User: The target is UPF0235 protein DMF85_02030: MIPLTVDAAGRATFAVRVVPRAGRTSVAGTRGDALLIRLAAPPVEGAANDALLRFLATLFACPLRSVTILSGEKSRDKRVGIAADPATVAAKLQSVICRLSLP

The starting minibinder is: SEAEEELLRKFIEAFNRRKRRIIKRYKRENGLENERGEFTLYVARTKTEVLFILELGEMRYIMVLKDGRLTMRARPINQ

The predicted pose of the binder on its target:
Amino acid sequence: MIPLTVDAAGRATFAVRVVPRAGRTSVAGTRGDALLIRLAAPPVEGAANDALLRFLATLFACPLRSVTILSGEKSRDKRVGIAADPATVAAKLQSVICRLSLP
Amino acid sequence: SEAEEELLRKFIEAFNRRKRRIIKRYKRENGLENERGEFTLYVARTKTEVLFILELGEMRYIMVLKDGRLTMRARPINQ
């Protein structure tokens, strides 16, 4: 399971590991404490981060402006913040992981 | 399913009520003037249960959602 840290701003924050150059964007399970995401984006600076933010906004059914990359903008290992109710985010995150991880 | 999402939403509301009380008590007991604080939240799932785990201070609060009921226990994090 992926731990969420709720920061001083009230955001639900968690780790993401990106696998670039995918055919399509999807959740691929977990890597350690991080949500593993295969990311389809063109090889243009900023495009991968934009694609990740849009994917996460859709996944958590929240506005794009609610999703922020808090660290690791140039790294495959990122920390993301979602400005939404942390319990709702945590439940959704586990639901997504359970669907993919259950045999 | 839509029924499953509705049930989950109801239990998130119940969890948030319990969480709010726990955080309020913690701040009061520790003399914290700043309402901004960090805590860690997990959601775990077995085949029969949904668990909400809140870590605050030195304590872990484990809230179990089973058969429409929310029950809770607390223990030190290092256990």

Advisor: Every structure and binding outcome here is a prediction from a modelled interface, not a measurement.

User: Binder I12 rests on target A87 and A91, while binder R45 grazes target Q94, S95 and C98. True or false: I12M+R45I would boost affinity.

Advisor: False; predicted affinity goes down. No reliable bound arrangement emerges, so neither replacement can be singled out.

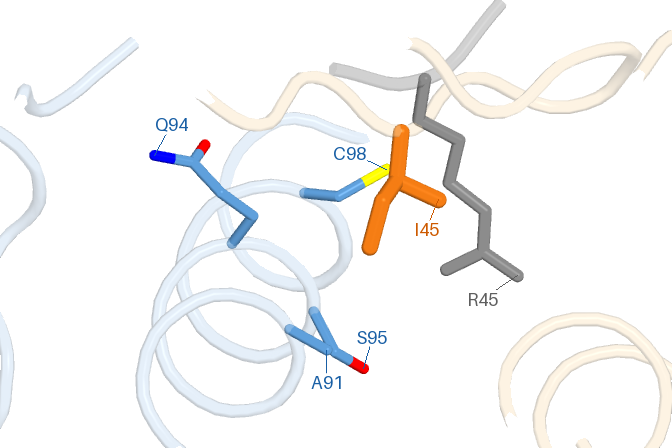
R45I near target A91, Q94, S95 and C98, with the old side chain gray, the new one orange and target residues blue. Dashes in these pictures mark polar contacts in a single prediction; the description keeps to bonds found in a majority of the models.

User: Binder E38 touches target D7; binder I53 has no lasting contact. Would E38D+I53L be an upgrade?

Advisor: No, a predicted downgrade, with uncertain placement. The shorter aspartate may lose reach, or leucine may suit the binder's second strand less well.

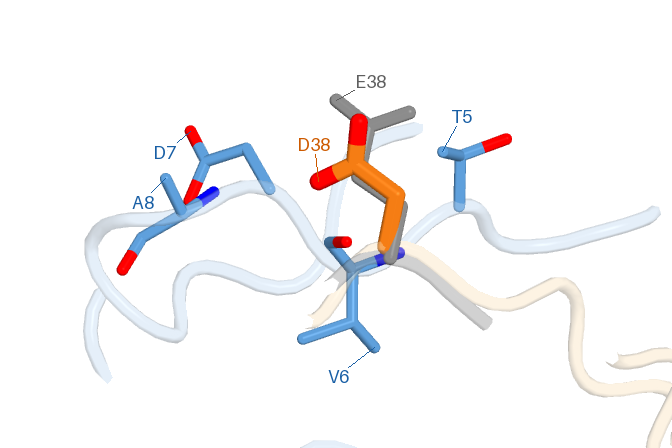
E38D near target T5, V6, D7 and A8.

User: On the binder's first strand, A44 skims target M1 and Q94, and R45 skims target Q94, S95 and C98. Which binds more tightly, A44R+R45Q or the parent sequence?

Advisor: The variant, as modelled, and it becomes the parent sequence. R44 lies against target M1, while Q45 meets target L100 and hydrogen-bonds to the S101 backbone. Binder E38 gains target T5, though binder L8 loses target A91. The added contacts probably outweigh that loss.

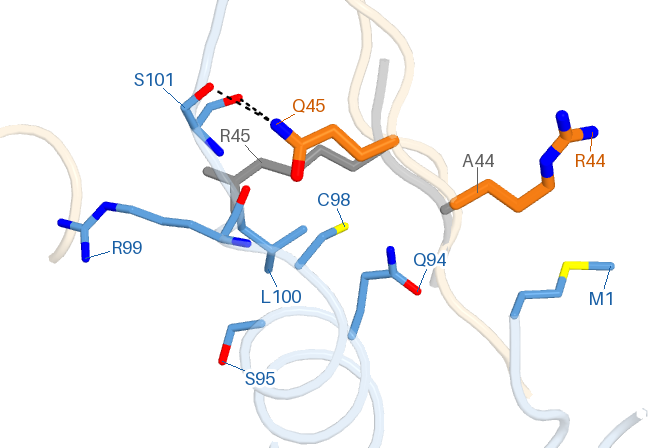
A44R+R45Q with target M1, Q94, L100 and S101.

User: Binder Y42 covers target M1 and P3, and binder Q45 holds target L100 and S101. Is Y42W+Q45P enhancing, neutral or detrimental?

Advisor: Strongly detrimental in the prediction, with no dependable pose. Proline may distort the strand, or tryptophan may be too bulky.

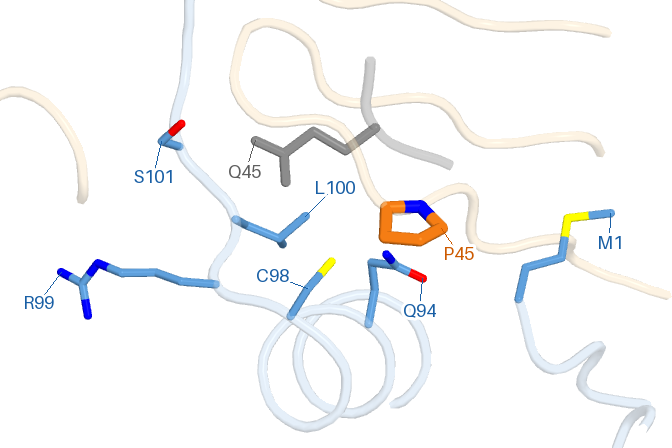
Q45P overlaid on the parent's pose, near target Q94, C98, L100 and S101.

User: In the binder's loops, R36 touches target A8, while E49 has no steady partner. Would R36A+E49L bind more strongly or weakly?

Advisor: More weakly, by prediction, and its position is unresolved. Trimming arginine may remove useful contact, though E49L could also matter.

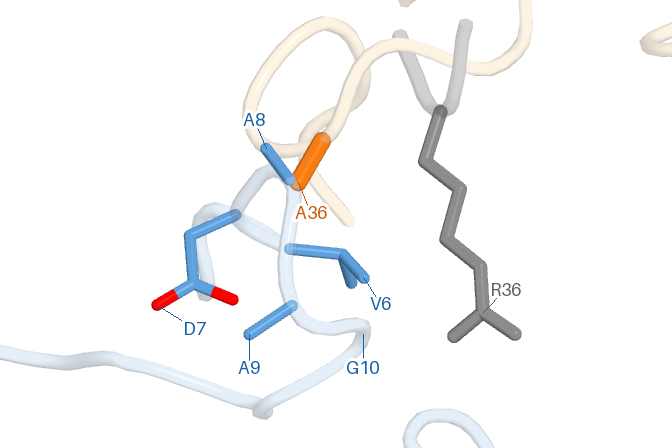
R36A overlaid on the parent's pose, near target D7, A8 and A9.

User: Binder I12 now only brushes target D85, A87, T88 and A91. Binder L41 pairs backbones with target L4 and nestles against P86, A87 and A90. Does I12V+L41E reduce affinity?

Advisor: Yes, predicted affinity falls sharply, and no convincing complex forms. Burying a charge on that nonpolar patch is the likely cost, although L41E is not tested alone.

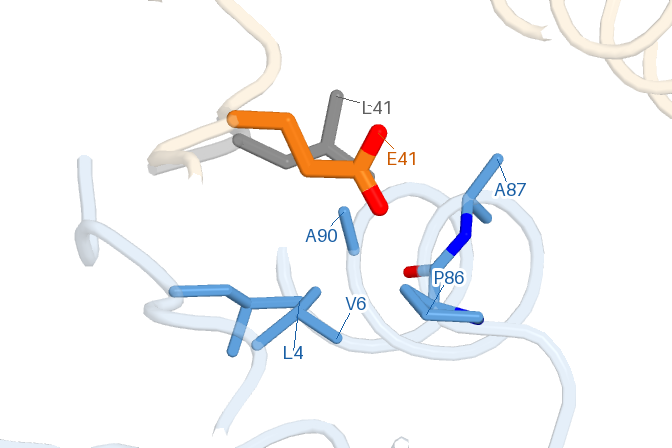
L41E among target L4, V6, P86, A87 and A90.

User: Binder V43 contacts target A90 and Q94, and binder R44 contacts target M1. True or false: V43A+R44E would boost affinity.

Advisor: False; predicted affinity stays about level, and the parent sequence stands. A43 keeps target A90 and E44 keeps target M1, which may suffice, even though binder Q45 loses its partners and binder L7 leaves target L102.

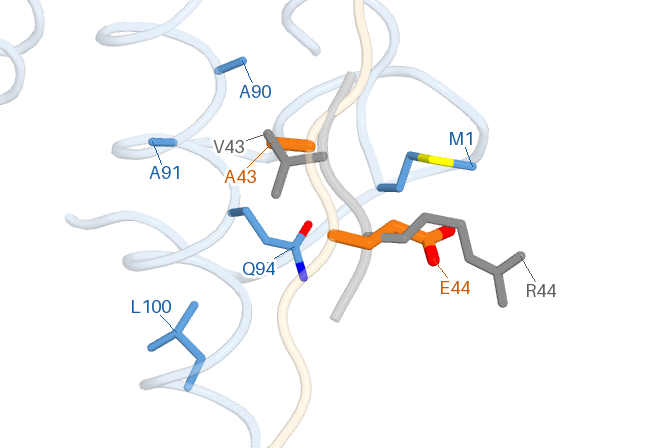
V43A+R44E with target M1, A90, A91, Q94 and L100.

User: Binder E2, in the first helix, makes no stable target contact. Would E2K be an upgrade?

Advisor: No, more of a wash in the prediction, so it is not kept. K2 also stays off the target, probably why reversing the charge matters little.

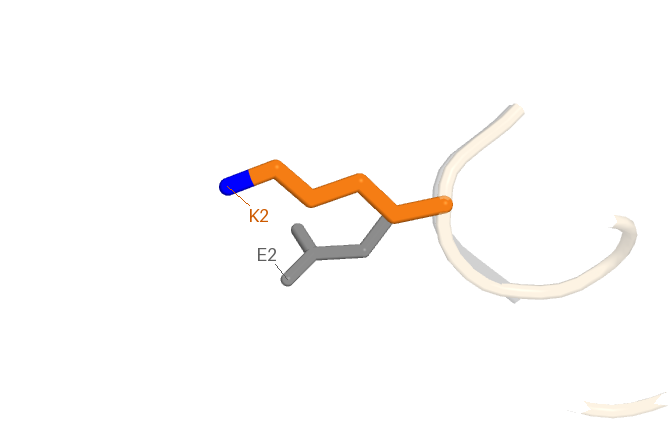
E2K, with no target residue close enough to draw.

User: Binder R44 touches target M1, and second-strand F52 touches target A87 and A91. Which binds more tightly, R44N+F52Y or the parent sequence?

Advisor: The parent sequence, by a wide predicted margin. The variant cannot be placed reliably. Tyrosine's hydroxyl may sit badly against the alanines, or asparagine may be too short for target M1.

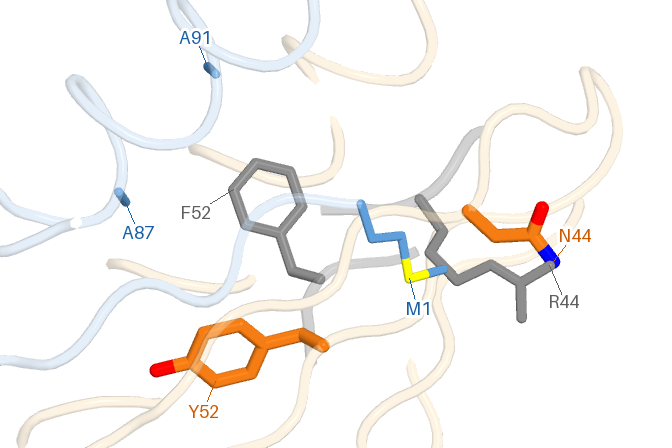
R44N+F52Y with target M1, A87 and A91.

User: Binder F39 leans on target V6, and their backbones hydrogen-bond. How would you classify F39Y?

Advisor: Enhancing for predicted affinity, so it joins the parent sequence. Y39 keeps both interactions, and the contacts do not explain the gain.

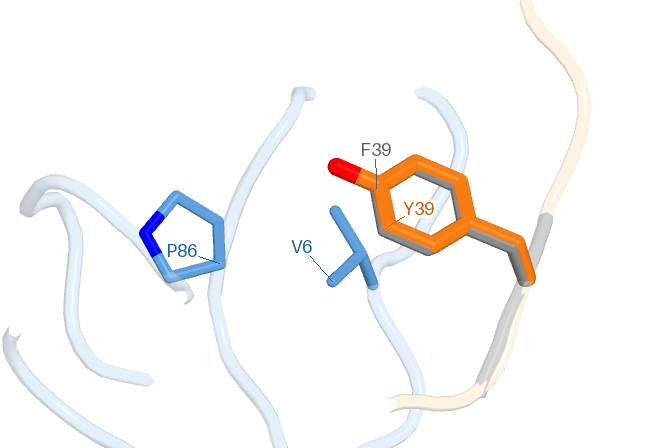
F39Y beside target V6 and P86.

User: Binder Y42 still covers target M1 and P3, and binder Q45 bonds to the backbone of target L100 and S101. Would Y42R+Q45P be stronger or weaker?

Advisor: Weaker, as modelled. R42 keeps both partners, but P45 shifts to target Q94 and C98. Binder V50 loses target L102, and binder F52 loses target A91. Proline cannot donate glutamine's hydrogen bonds, a plausible cost in both trials containing it.

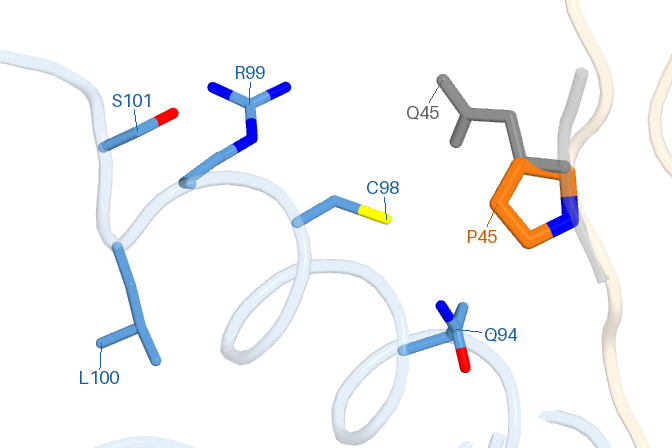
Q45P near target Q94, C98, R99, L100 and S101.

User: In the binder's first helix, N16 hydrogen-bonds to target D85. Does N16D reduce affinity?

Advisor: Yes, computed affinity drops steeply, leaving no trustworthy pose. The replacement likely turns a hydrogen bond into repulsion between two negative charges.

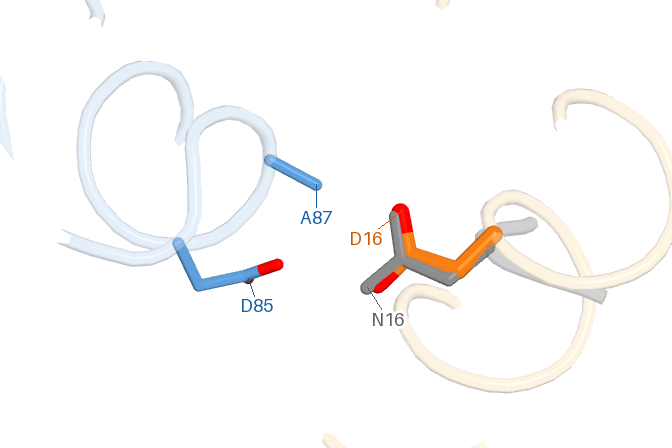
N16D beside target D85 and A87.

User: Binder loop residue G37 lightly touches target V6 and D7. True or false: G37P would boost affinity.

Advisor: True, predicted affinity goes up, and it is carried forward. P37 only grazes target V6, but binder R36 gains a hydrogen bond to the target A9 backbone. Binder E38 and F52 lose target T5 and A91, respectively. Proline may stiffen the loop in a helpful shape.

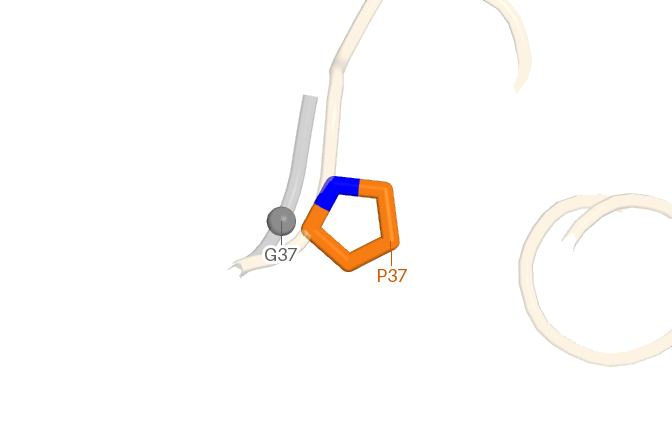
G37P, with no target residue close enough to draw.

User: Binder N16 bonds to target D85, and binder Y39 pairs with target V6. Would N16S+Y39F be an upgrade?

Advisor: No, a large predicted downgrade. S16 merely brushes target D85 and A87, while F39 keeps the pairing. Binder I12 and R36 gain contacts, and binder L41 loses target V6. Serine seems too short for the D85 bond, and undoing F39Y probably adds to the cost.

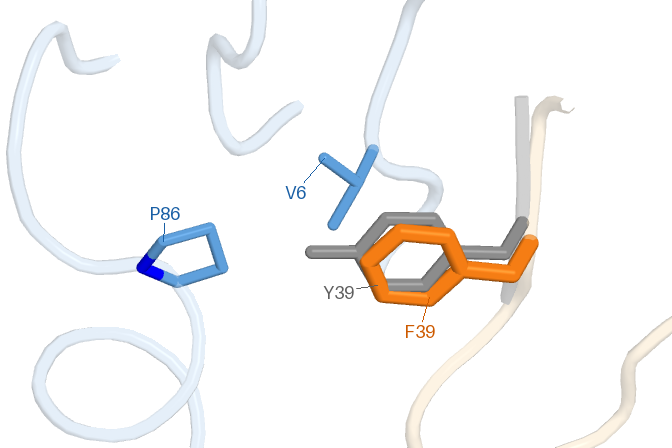
Y39F beside target V6 and P86.

User: Binder K19 skims target P86, while binder L41 pairs with target L4 and touches V6 and P86. Which binds more tightly, K19M+L41Y or the parent sequence?

Advisor: The parent sequence is predicted to, by far. M19 has no steady contact; Y41 keeps the pairing and meets target P86, A87 and A90. These contacts hardly explain the drop, though a larger, more polar ring may fit poorly.

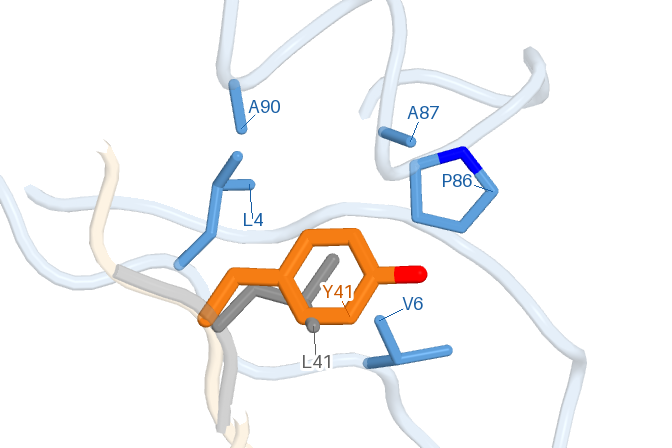
L41Y among target L4, V6, P86, A87 and A90.

User: Neither E2 nor F11 in the binder's first helix steadily touches the target. Is E2K+F11G enhancing, neutral or detrimental?

Advisor: Enhancing, by prediction, and both are kept. Neither new residue engages the target, but binder L8 gains target A91, and binder I12 and L41 gain target A87. Binder L41, V43 and F52 lose target V6, Q94 and A87, respectively. Since E2K alone is neutral in an earlier parent sequence, removing the ring may be what lets the helix settle differently.

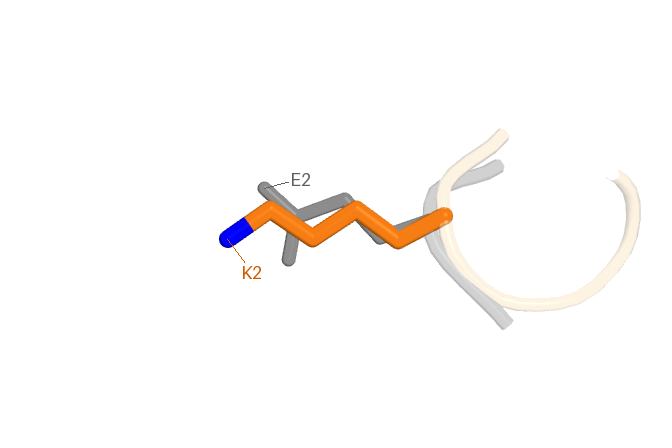
E2K, with no target residue close enough to draw.

User: Which design is best overall, and what does this target want?

Advisor: The best carries E2K+F11G+G37P+F39Y+A44R+R45Q and is predicted to bind far better than the start: SKAEEELLRKGIEAFNRRKRRIIKRYKRENGLENERPEYTLYVRQTKTEVLFILELGEMRYIMVLKDGRLTMRARPINQ

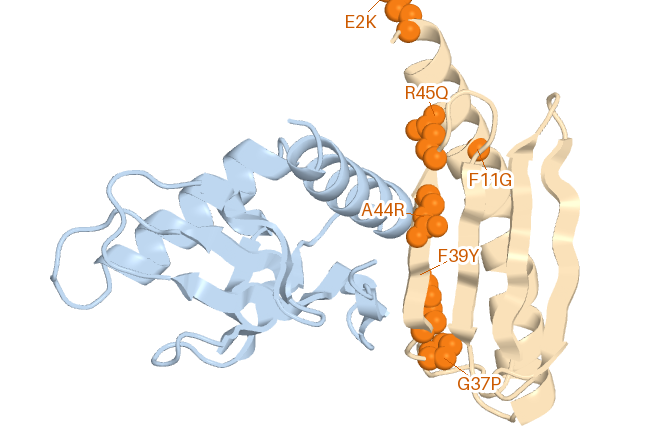
The final complex, target pale blue and binder pale orange, with side chains that differ from the start as orange spheres.

The predictions favor a binder strand whose Y39 and L41 pair backbones with target V6 and L4. Tyrosine is preferred to phenylalanine at 39, and proline to glycine at 37. Nonpolar binder L8, I12, F15, L41 and V43 cover the target's alanine-rich helix face at A87, A90 and A91, while binder N16 offers target D85 a neutral hydrogen-bond donor. Binder Y42 and a long side chain at 44 lie against target M1. Glutamine appears to suit binder position 45, though its contacts are not prominent in the final model.

The clearest thing to avoid in the binder is aspartate at 16. Paired replacements also argue, less firmly, against serine at 16, glutamate or tyrosine at 41, proline at 45 and tyrosine at 52.